# Designing a nanobody against an HMA domain-containing protein

Target, an HMA domain-containing protein from Lactobacillales: MKQEIFVEGIKCEGCAKGVKEKFESVKGVESVSVDLKSKKVTVNAQSIVDKATFDAVLEGTKYSVVE

Starting nanobody, numbered sequentially along its chain: QVQLVESGGGLVQPGGSLRLSCAASGITAKNYAMGWYRQAPGKQRELVARSRGNGGTEYADSVKGRFTISRDNDKSTVYLQMNSLKPEDTAVYYCNIRWFDPRLGYATESWGQGTQVTVSS

This is the structural model for those sequences.
């Protein structure tokens, strides 16, 4: 199942890799891709993941999930 | 176990001010967000304000410019300064703490018992 999550603060390849690694640590996530230009993160997972989980996994970073 | 203790609610006239506090204990997570939600009778619980570990803040549109969230990380305490209160702000206000648990792989939350705020002439 695919979800699109918008993330504020992604400015470069290093930022994108950091967000990708964080989202990949969420249970049931199979793949993550980041579009730097649009700030869009596409997550493929076994089931729908609560957006609160993606926001929580970014806690302590300079990135945050946009509503 | 994370425990949240809220205080500062009460009855106030329109235009008045209140300050809520919420102290957390038992936190083992290094990075967490704390915030305030409210629920009026017959309505769903809604986010009022959130303070993030990176210093970021978030407000509901209906309270922007009137409410201010602040945080004392040394005391694991979050505050909500509520100015220019309106009857529409009448609700039970709940403290919330949220963090990512890497062992579980998803978000974990804890909630306070709630404190009543009533704005009435």
């Amino acid at each position: 199942m695919k979800q699109e999550i918008f993330v504020e603060g992604i400015k470069c390849e290093g930022c994108a890799k950091g967000v990708k690694e964080k989202f990949e640590s969420v249970k049931g996530v199979e793949s993550v891709s980041v579009d730097l230009k649009s700030k869009k993160v596409t997550v493929n997972a076994q089931s729908i993941v609560d957006k609160a989980t993606f926001d929580a996994v970014l806690e302590g970073t300079k990135y945050s999930v946009v509503e | 176990q994370v425990q949240l203790v809220e205080s500062g609610g009460g009855l106030v006239q329109p235009g008045g001010s209140l300050r809520l506090s919420c102290a957390a204990s038992g936190i083992t997570a290094k990075n967490y967000a704390m915030g305030w939600y409210r629920q009026a009778p017959g309505k769903q619980r809604e986010l009022v304000a959130r303070s993030r570990g990176n210093g970021g803040t978030e407000y509901a549109d209906s309270v922007k410019g009137r409410f201010t969230i602040s945080r004392d990380n040394d005391k694991s305490t979050v505050y909500l300064q509520m100015n220019s209160l309106k009857p529409e702000d009448t609700a039970v206000y709940y403290c919330n703490i949220r963090w990512f648990d890497p062992r579980l792989g998803y978000a974990t939350e804890s909630w306070g018992q709630g404190t009543q705020v009533t704005v009435s002439s």

All structures and binding effects described here come from computational prediction, not from measurement.

## CDR1 and CDR3 along the target helix

The first design combines Y to K at position 32, R to M at position 98 and Y to Q at position 106. It is predicted to bind worse than the starting nanobody, which remains the parent, the best design so far. Binder M98 keeps the arginine's contact with target A52 but not A56, and Q106 turns from target T53 to K27. K32, like the tyrosine, only grazes target E59. Hydrogen bonds from binder N54 to target T61 and binder A107 to target T53 disappear, which may contribute, but no single edit can be blamed.

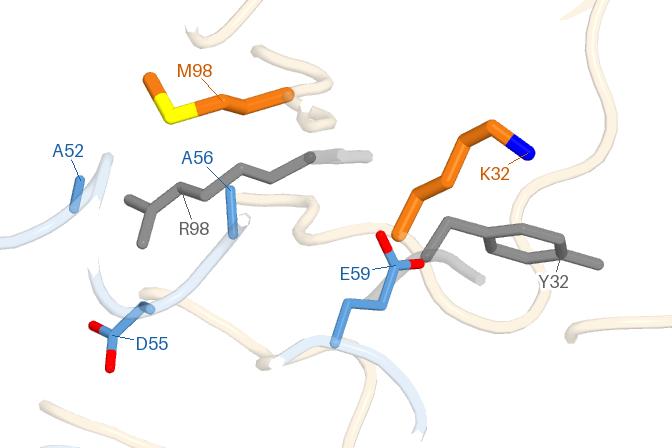
R to M at position 98 and Y to K at position 32 near target A52, D55, A56 and E59, with old side chains gray, new ones orange and target residues blue. These views use one predicted model apiece and draw its polar contacts as dashes; the text counts only contacts that most of the models share.

Next come Y to H at position 32, R to Y at position 98 and F to G at position 100. This design underperforms badly in silico and cannot be placed reliably on the target. In the parent, binder F100 lies against target V26, T53, A56 and V57. Glycine would leave that largely nonpolar patch uncovered, a plausible cause, although the other edits may share responsibility.

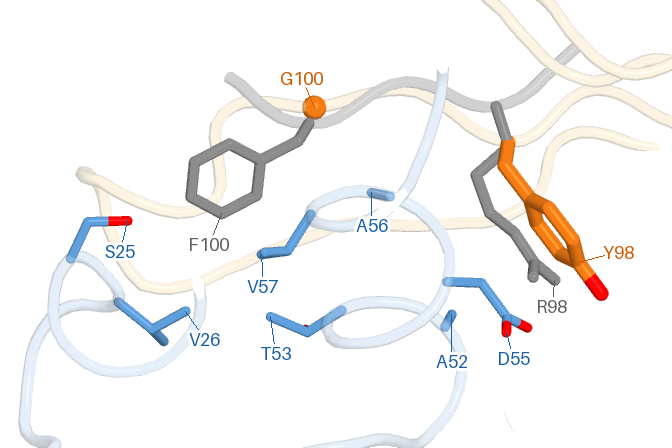
R to Y at position 98 and F to G at position 100, with target V26, A52, T53, D55, A56 and V57.

## CDR1, CDR2 and the region from target D55 to S64

G to R at position 56 leaves predicted binding about the same, so the parent stays. The glycine has no lasting contact, whereas the arginine forms a salt bridge with target E8 and a hydrogen bond with target S64. The cost of desolvating and ordering a flexible charged side chain may cancel that gain.

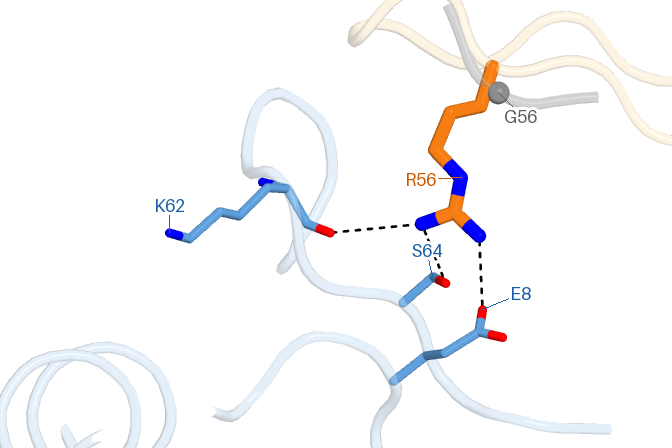
G to R at position 56, with target E8, K62 and S64.

With N to Q at position 31, G to S at position 53 and P to E at position 102, the modelled interface improves, and this design becomes the parent. Binder S53 keeps the glycine's backbone hydrogen bond to target E59 and adds side-chain hydrogen bonding and close contact there. Q31 meets target E59 and G60 as the asparagine does, and position 102 has no persistent contact before or after. A small hydroxyl suits a carboxylate, making serine the likeliest contributor, though it is not tested alone.

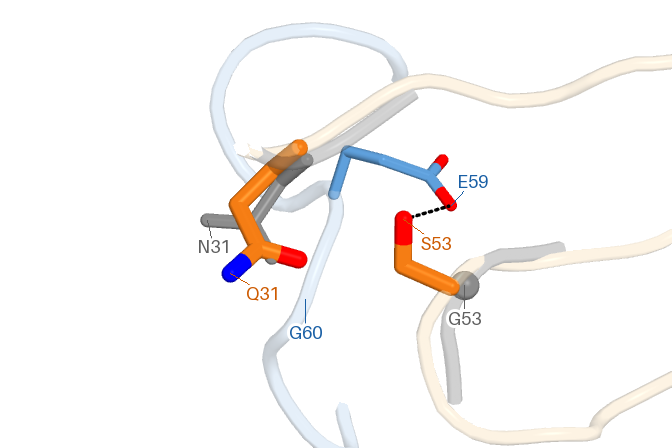
N to Q at position 31 and G to S at position 53, beside target E59 and G60.

R to Y at position 50, W to Y at position 99 and L to I at position 104 are together expected to hurt greatly, and are dropped. Binder position 50 loses its faint contact with target D55, while positions 99 and 104 still only brush target A56 and K27, respectively. Binder R98 also loses its contact with target A52 and the salt bridge it makes to target D55 in this parent. The edited residues touch the target so little that a change in loop support is a possible explanation.

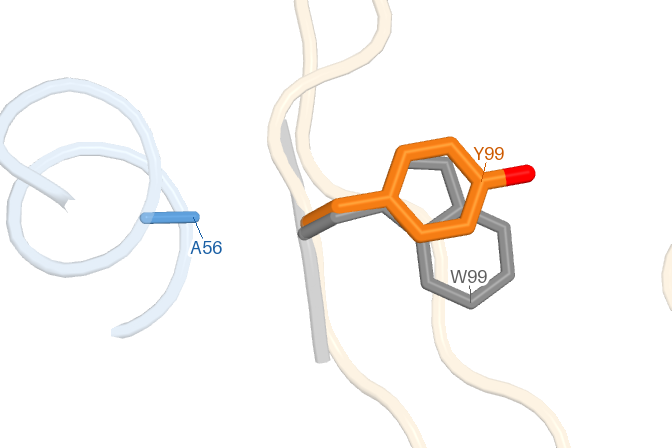
W to Y at position 99, beside target A56.

A to T at position 33 is predicted to bind worse and is not kept. The alanine scarcely reaches target E59, while the threonine hydrogen-bonds to it, so the contacts do not explain the loss. Perhaps a branched side chain fits poorly beside a glutamate already engaged by CDR2.

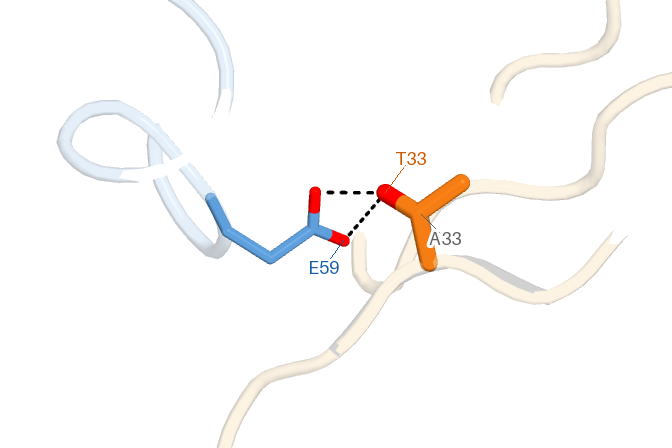
A to T at position 33, beside target E59.

## CDR3 over target A52 to V57

R to T at position 98 makes little difference in silico, and the parent is retained. The arginine lies along target A52 and A56 and pairs with D55; threonine merely skims A56. Binder R52 gains contact with target E59, which may compensate. The contacts of R98 thus look dispensable, so their loss alone is a weak explanation for the earlier setbacks.

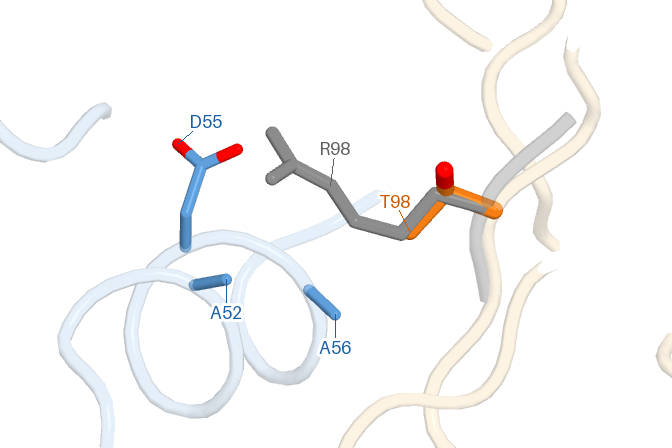
R to T at position 98, with target A52, D55 and A56.

F to Y at position 100 underperforms in silico, so phenylalanine stays. The ring still covers target V26, T53, A56 and V57, and binder A107 gains contact with target A52, but the backbone hydrogen bond between binder G105 and target K27 is lost. The only chemical addition is a hydroxyl. Accommodating it at a mostly nonpolar site may shift the CDR3 loop.

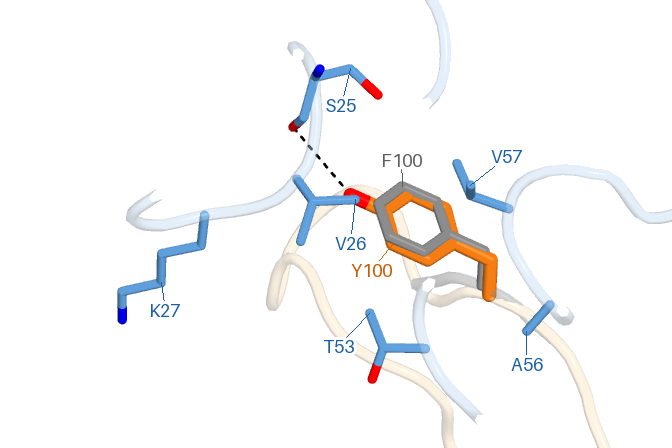
F to Y at position 100, with target V26, K27, T53, A56 and V57.

## The flanks of the binding site

Q to K at position 31 leaves predicted binding essentially unchanged and is not adopted. The lysine keeps the glutamine's contact with target E59 but lets go of G60, whose backbone gains a hydrogen bond with binder S53. No salt bridge appears: placing a positive charge near a glutamate does not guarantee a pair.

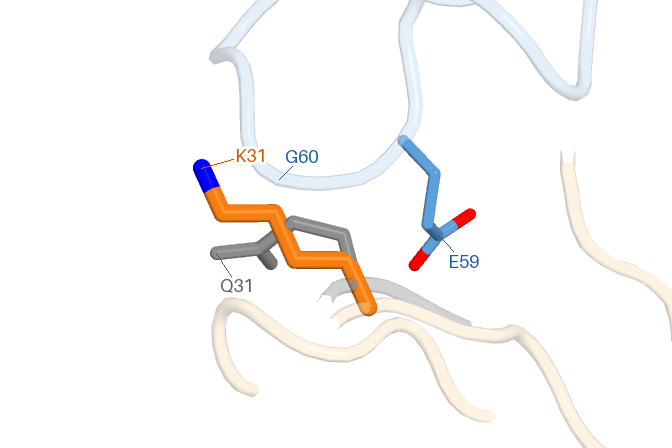
Q to K at position 31, beside target E59 and G60.

The next design carries A to N at position 33, R to Y at position 98 and A to W at position 107. It is predicted to bind far worse and is discarded, with no dependable binding mode to inspect. In the parent, binder A33 sits near target E59, R98 meets target A52, D55 and A56, and A107 rests against target T53. Larger residues at the alanine sites or a rigid ring at 98 could obstruct the approach, but these possibilities cannot be separated.

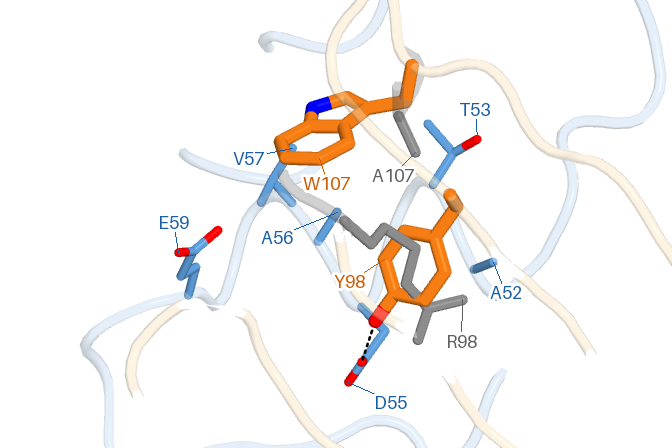
A to W at position 107 and R to Y at position 98, with target A52, T53, D55 and A56.

R to K at position 50 is neutral in silico, and the parent keeps its arginine. Lysine turns a marginal contact with target D55 into a salt bridge. Binder R52 and R98 already pair with that aspartate, so another positive partner may add little.

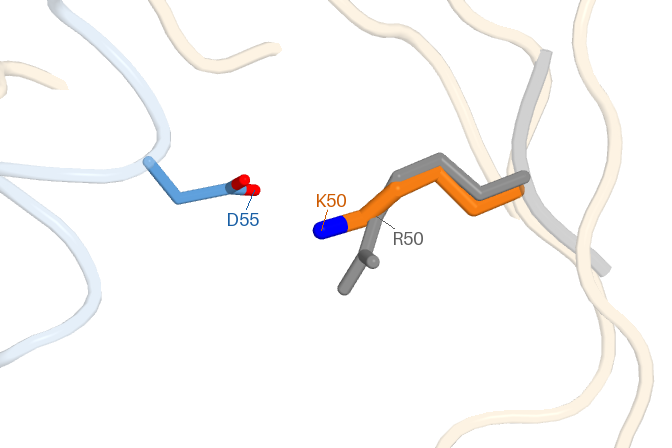
R to K at position 50, beside target D55.

T to V at position 108 is predicted to bind better, giving a new parent. Neither residue makes sustained contact with the target, so the contacts offer no explanation. Valine keeps the branched shape while replacing a hydroxyl with a methyl group, which might help settle CDR3.

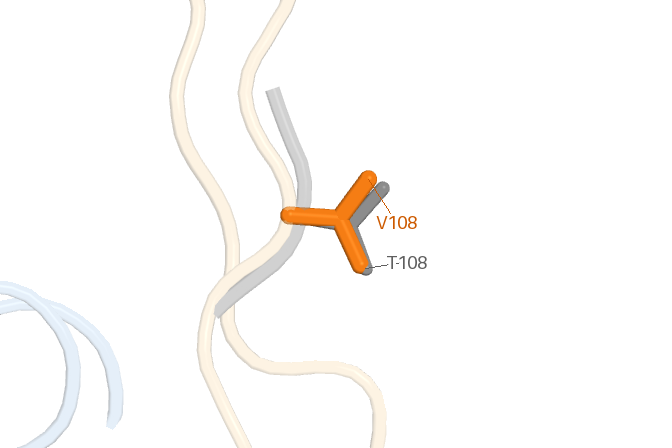
T to V at position 108, with no target residue close enough to draw.

Q to N at position 31, S to H at position 53 and Y to E at position 106 together match the parent in silico and are not carried forward. Binder N31 keeps contact with target E59 and G60. H53 gives up the serine's side-chain hydrogen bond to target E59 but reaches G60, as does binder N54. E106 leaves target T53 for a salt bridge with target K27. Elsewhere, binder F100 gains target S25, R98 loses target A52, and A107 loses its hydrogen bond to target T53. The gains and losses appear to balance.

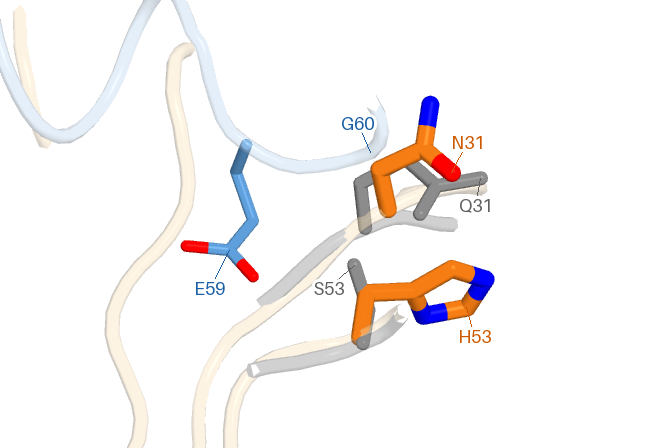
S to H at position 53 and Q to N at position 31, beside target E59 and G60.

Q to S at position 31 is expected neither to help nor to hurt, and the parent stands. Serine still touches target E59 but no longer G60, suggesting that the glutamine's extra reach matters little here.

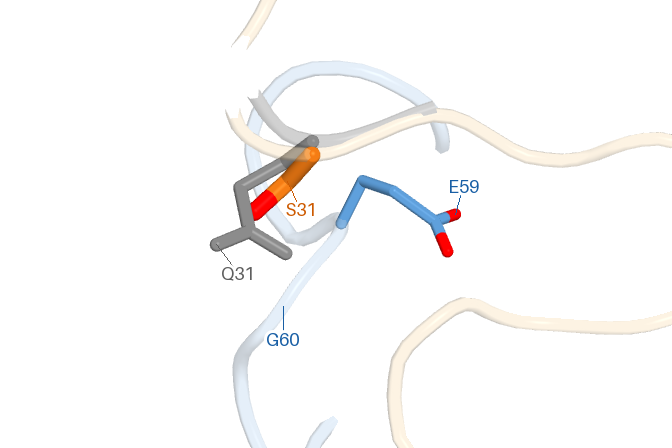
Q to S at position 31, beside target E59 and G60.

## The target surfaces around V26, D50 and E59

With F to S at position 100 and L to R at position 104, the modelled interface deteriorates sharply, and both edits are dropped. Binder S100 retains target A56 and V57 but loses V26 and T53, while R104, like the leucine, only grazes target K27. Binder Q31 also loses its hold on target E59 and G60, and Y106 on target T53. Although the edits come together, the result fits the other variants at 100 in suggesting that the phenyl ring anchors the wider interface.

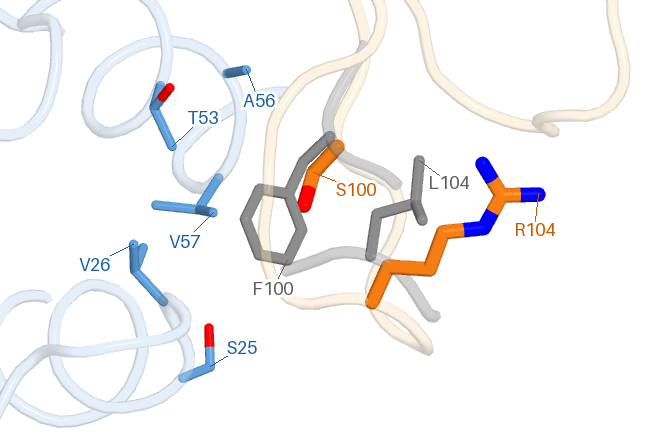
F to S at position 100 and L to R at position 104, with target S25, V26, T53, A56 and V57.

A to T at position 33, now made in the parent carrying V108, again underperforms in silico and is set aside. Threonine once more replaces a slight touch on target E59 with a hydrogen bond. In both backgrounds the added bond comes with a poorer prediction, implying a cost that the contacts do not reveal.

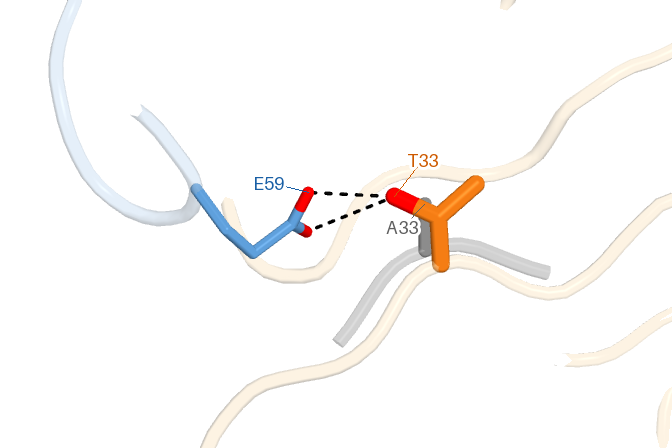
A to T at position 33, shown with target E59.

G to R at position 105 with A to K at position 107 outperforms the parent in silico and replaces it. Binder R105 preserves the backbone hydrogen bond to target K27, lies along target V26 and K27, and hydrogen-bonds to the backbone of target S25. K107 loses the alanine's backbone bond to target T53 but spans target D50, A52 and T53, forming a salt bridge with D50. Between them, binder Y106 gains contact with target V49 and a hydrogen bond to the backbone of target D50. Long side chains with nonpolar stems and charged tips seem to suit this surface, though the credit belongs to the pair.

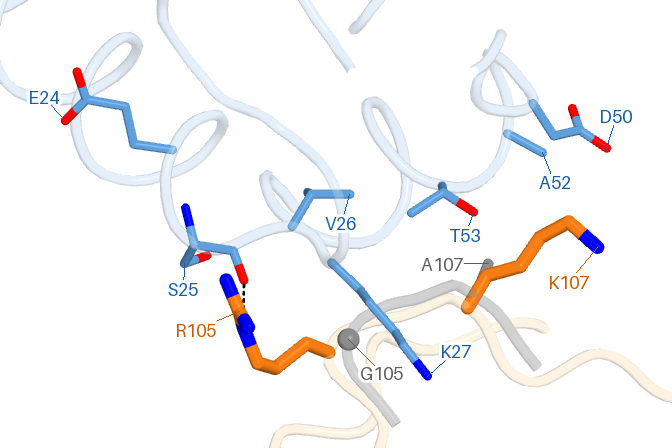
A to K at position 107 and G to R at position 105, with target S25, V26, K27, D50, A52 and T53.

Q to A at position 31 is predicted to bind far worse, so glutamine remains. The variant has no trustworthy placement on the target, although Q31 only lightly touches target E59 and G60 in this parent. Those contacts do not explain so large a loss. Asparagine, lysine and serine are tolerated in earlier backgrounds, so polarity may matter, or this parent may be more sensitive.

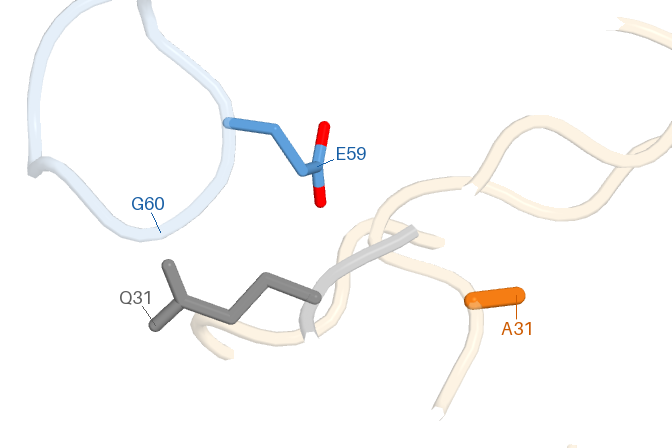
Q to A at position 31, laid onto the parent's pose beside target E59 and G60.

Y to G at position 106 leaves predicted binding about level, and the parent is kept. Glycine loses the tyrosine's contact with target V49 and its hydrogen bond to target D50, and hardly reaches T53. Binder F100 also loses contact with target T53, and K107 no longer rests against target D50. The tyrosine appears to contribute less than its contacts suggest.

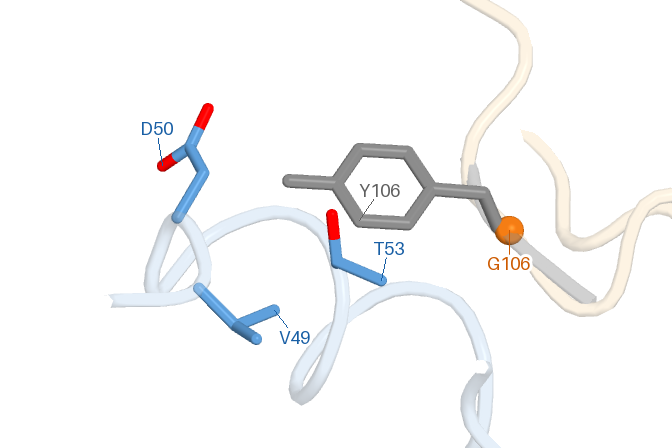
Y to G at position 106, with target V49, D50 and T53.

## The interface as a whole

The best design overall is: QVQLVESGGGLVQPGGSLRLSCAASGITAKQYAMGWYRQAPGKQRELVARSRSNGGTEYADSVKGRFTISRDNDKSTVYLQMNSLKPEDTAVYYCNIRWFDERLRYKVESWGQGTQVTVSS

It is predicted to bind far better than the starting nanobody. It carries N to Q at position 31, G to S at position 53, P to E at position 102, G to R at position 105, A to K at position 107 and T to V at position 108.

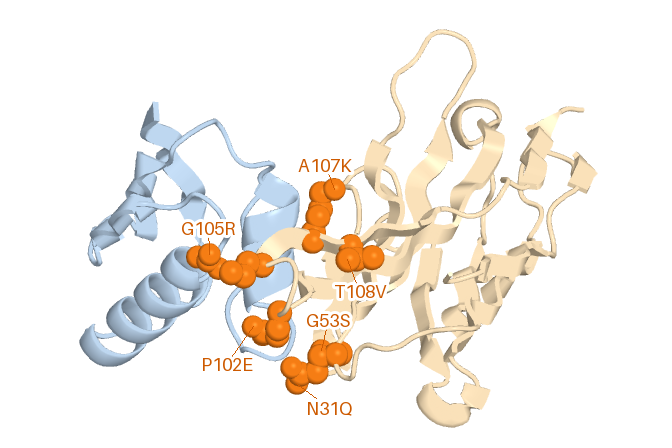
The final complex, with the target pale blue, the binder pale orange and side chains that differ from the start as orange spheres.

The predictions favor a nonpolar aromatic anchor surrounded by polar contacts. Binder F100 covers target V26, T53, A56 and V57. In CDR2, R52 pairs with target D55 and E59, the small hydroxyl of S53 engages target E59, and N54 bonds to the backbone of target T61, though R52 and N54 are never varied. In CDR3, long positive side chains at 105 and 107 are favored together, reaching target S25 to K27 and target D50, and valine is preferred to threonine at 108.

Binder position 31 accepts several polar residues, 50 accepts lysine, 98 threonine and 106 glycine. The predictions disfavor tyrosine at 100, threonine at 33 and alanine at 31. They also disfavor the combinations that shrink F100, put tyrosine at 98, or put tyrosines at 50 and 99. Extra salt bridges alone bring no predicted gain at 50 or 56, so the favored course is to preserve the phenyl anchor and the contacts around target E59 while extending CDR3's reach along the neighbouring target loops.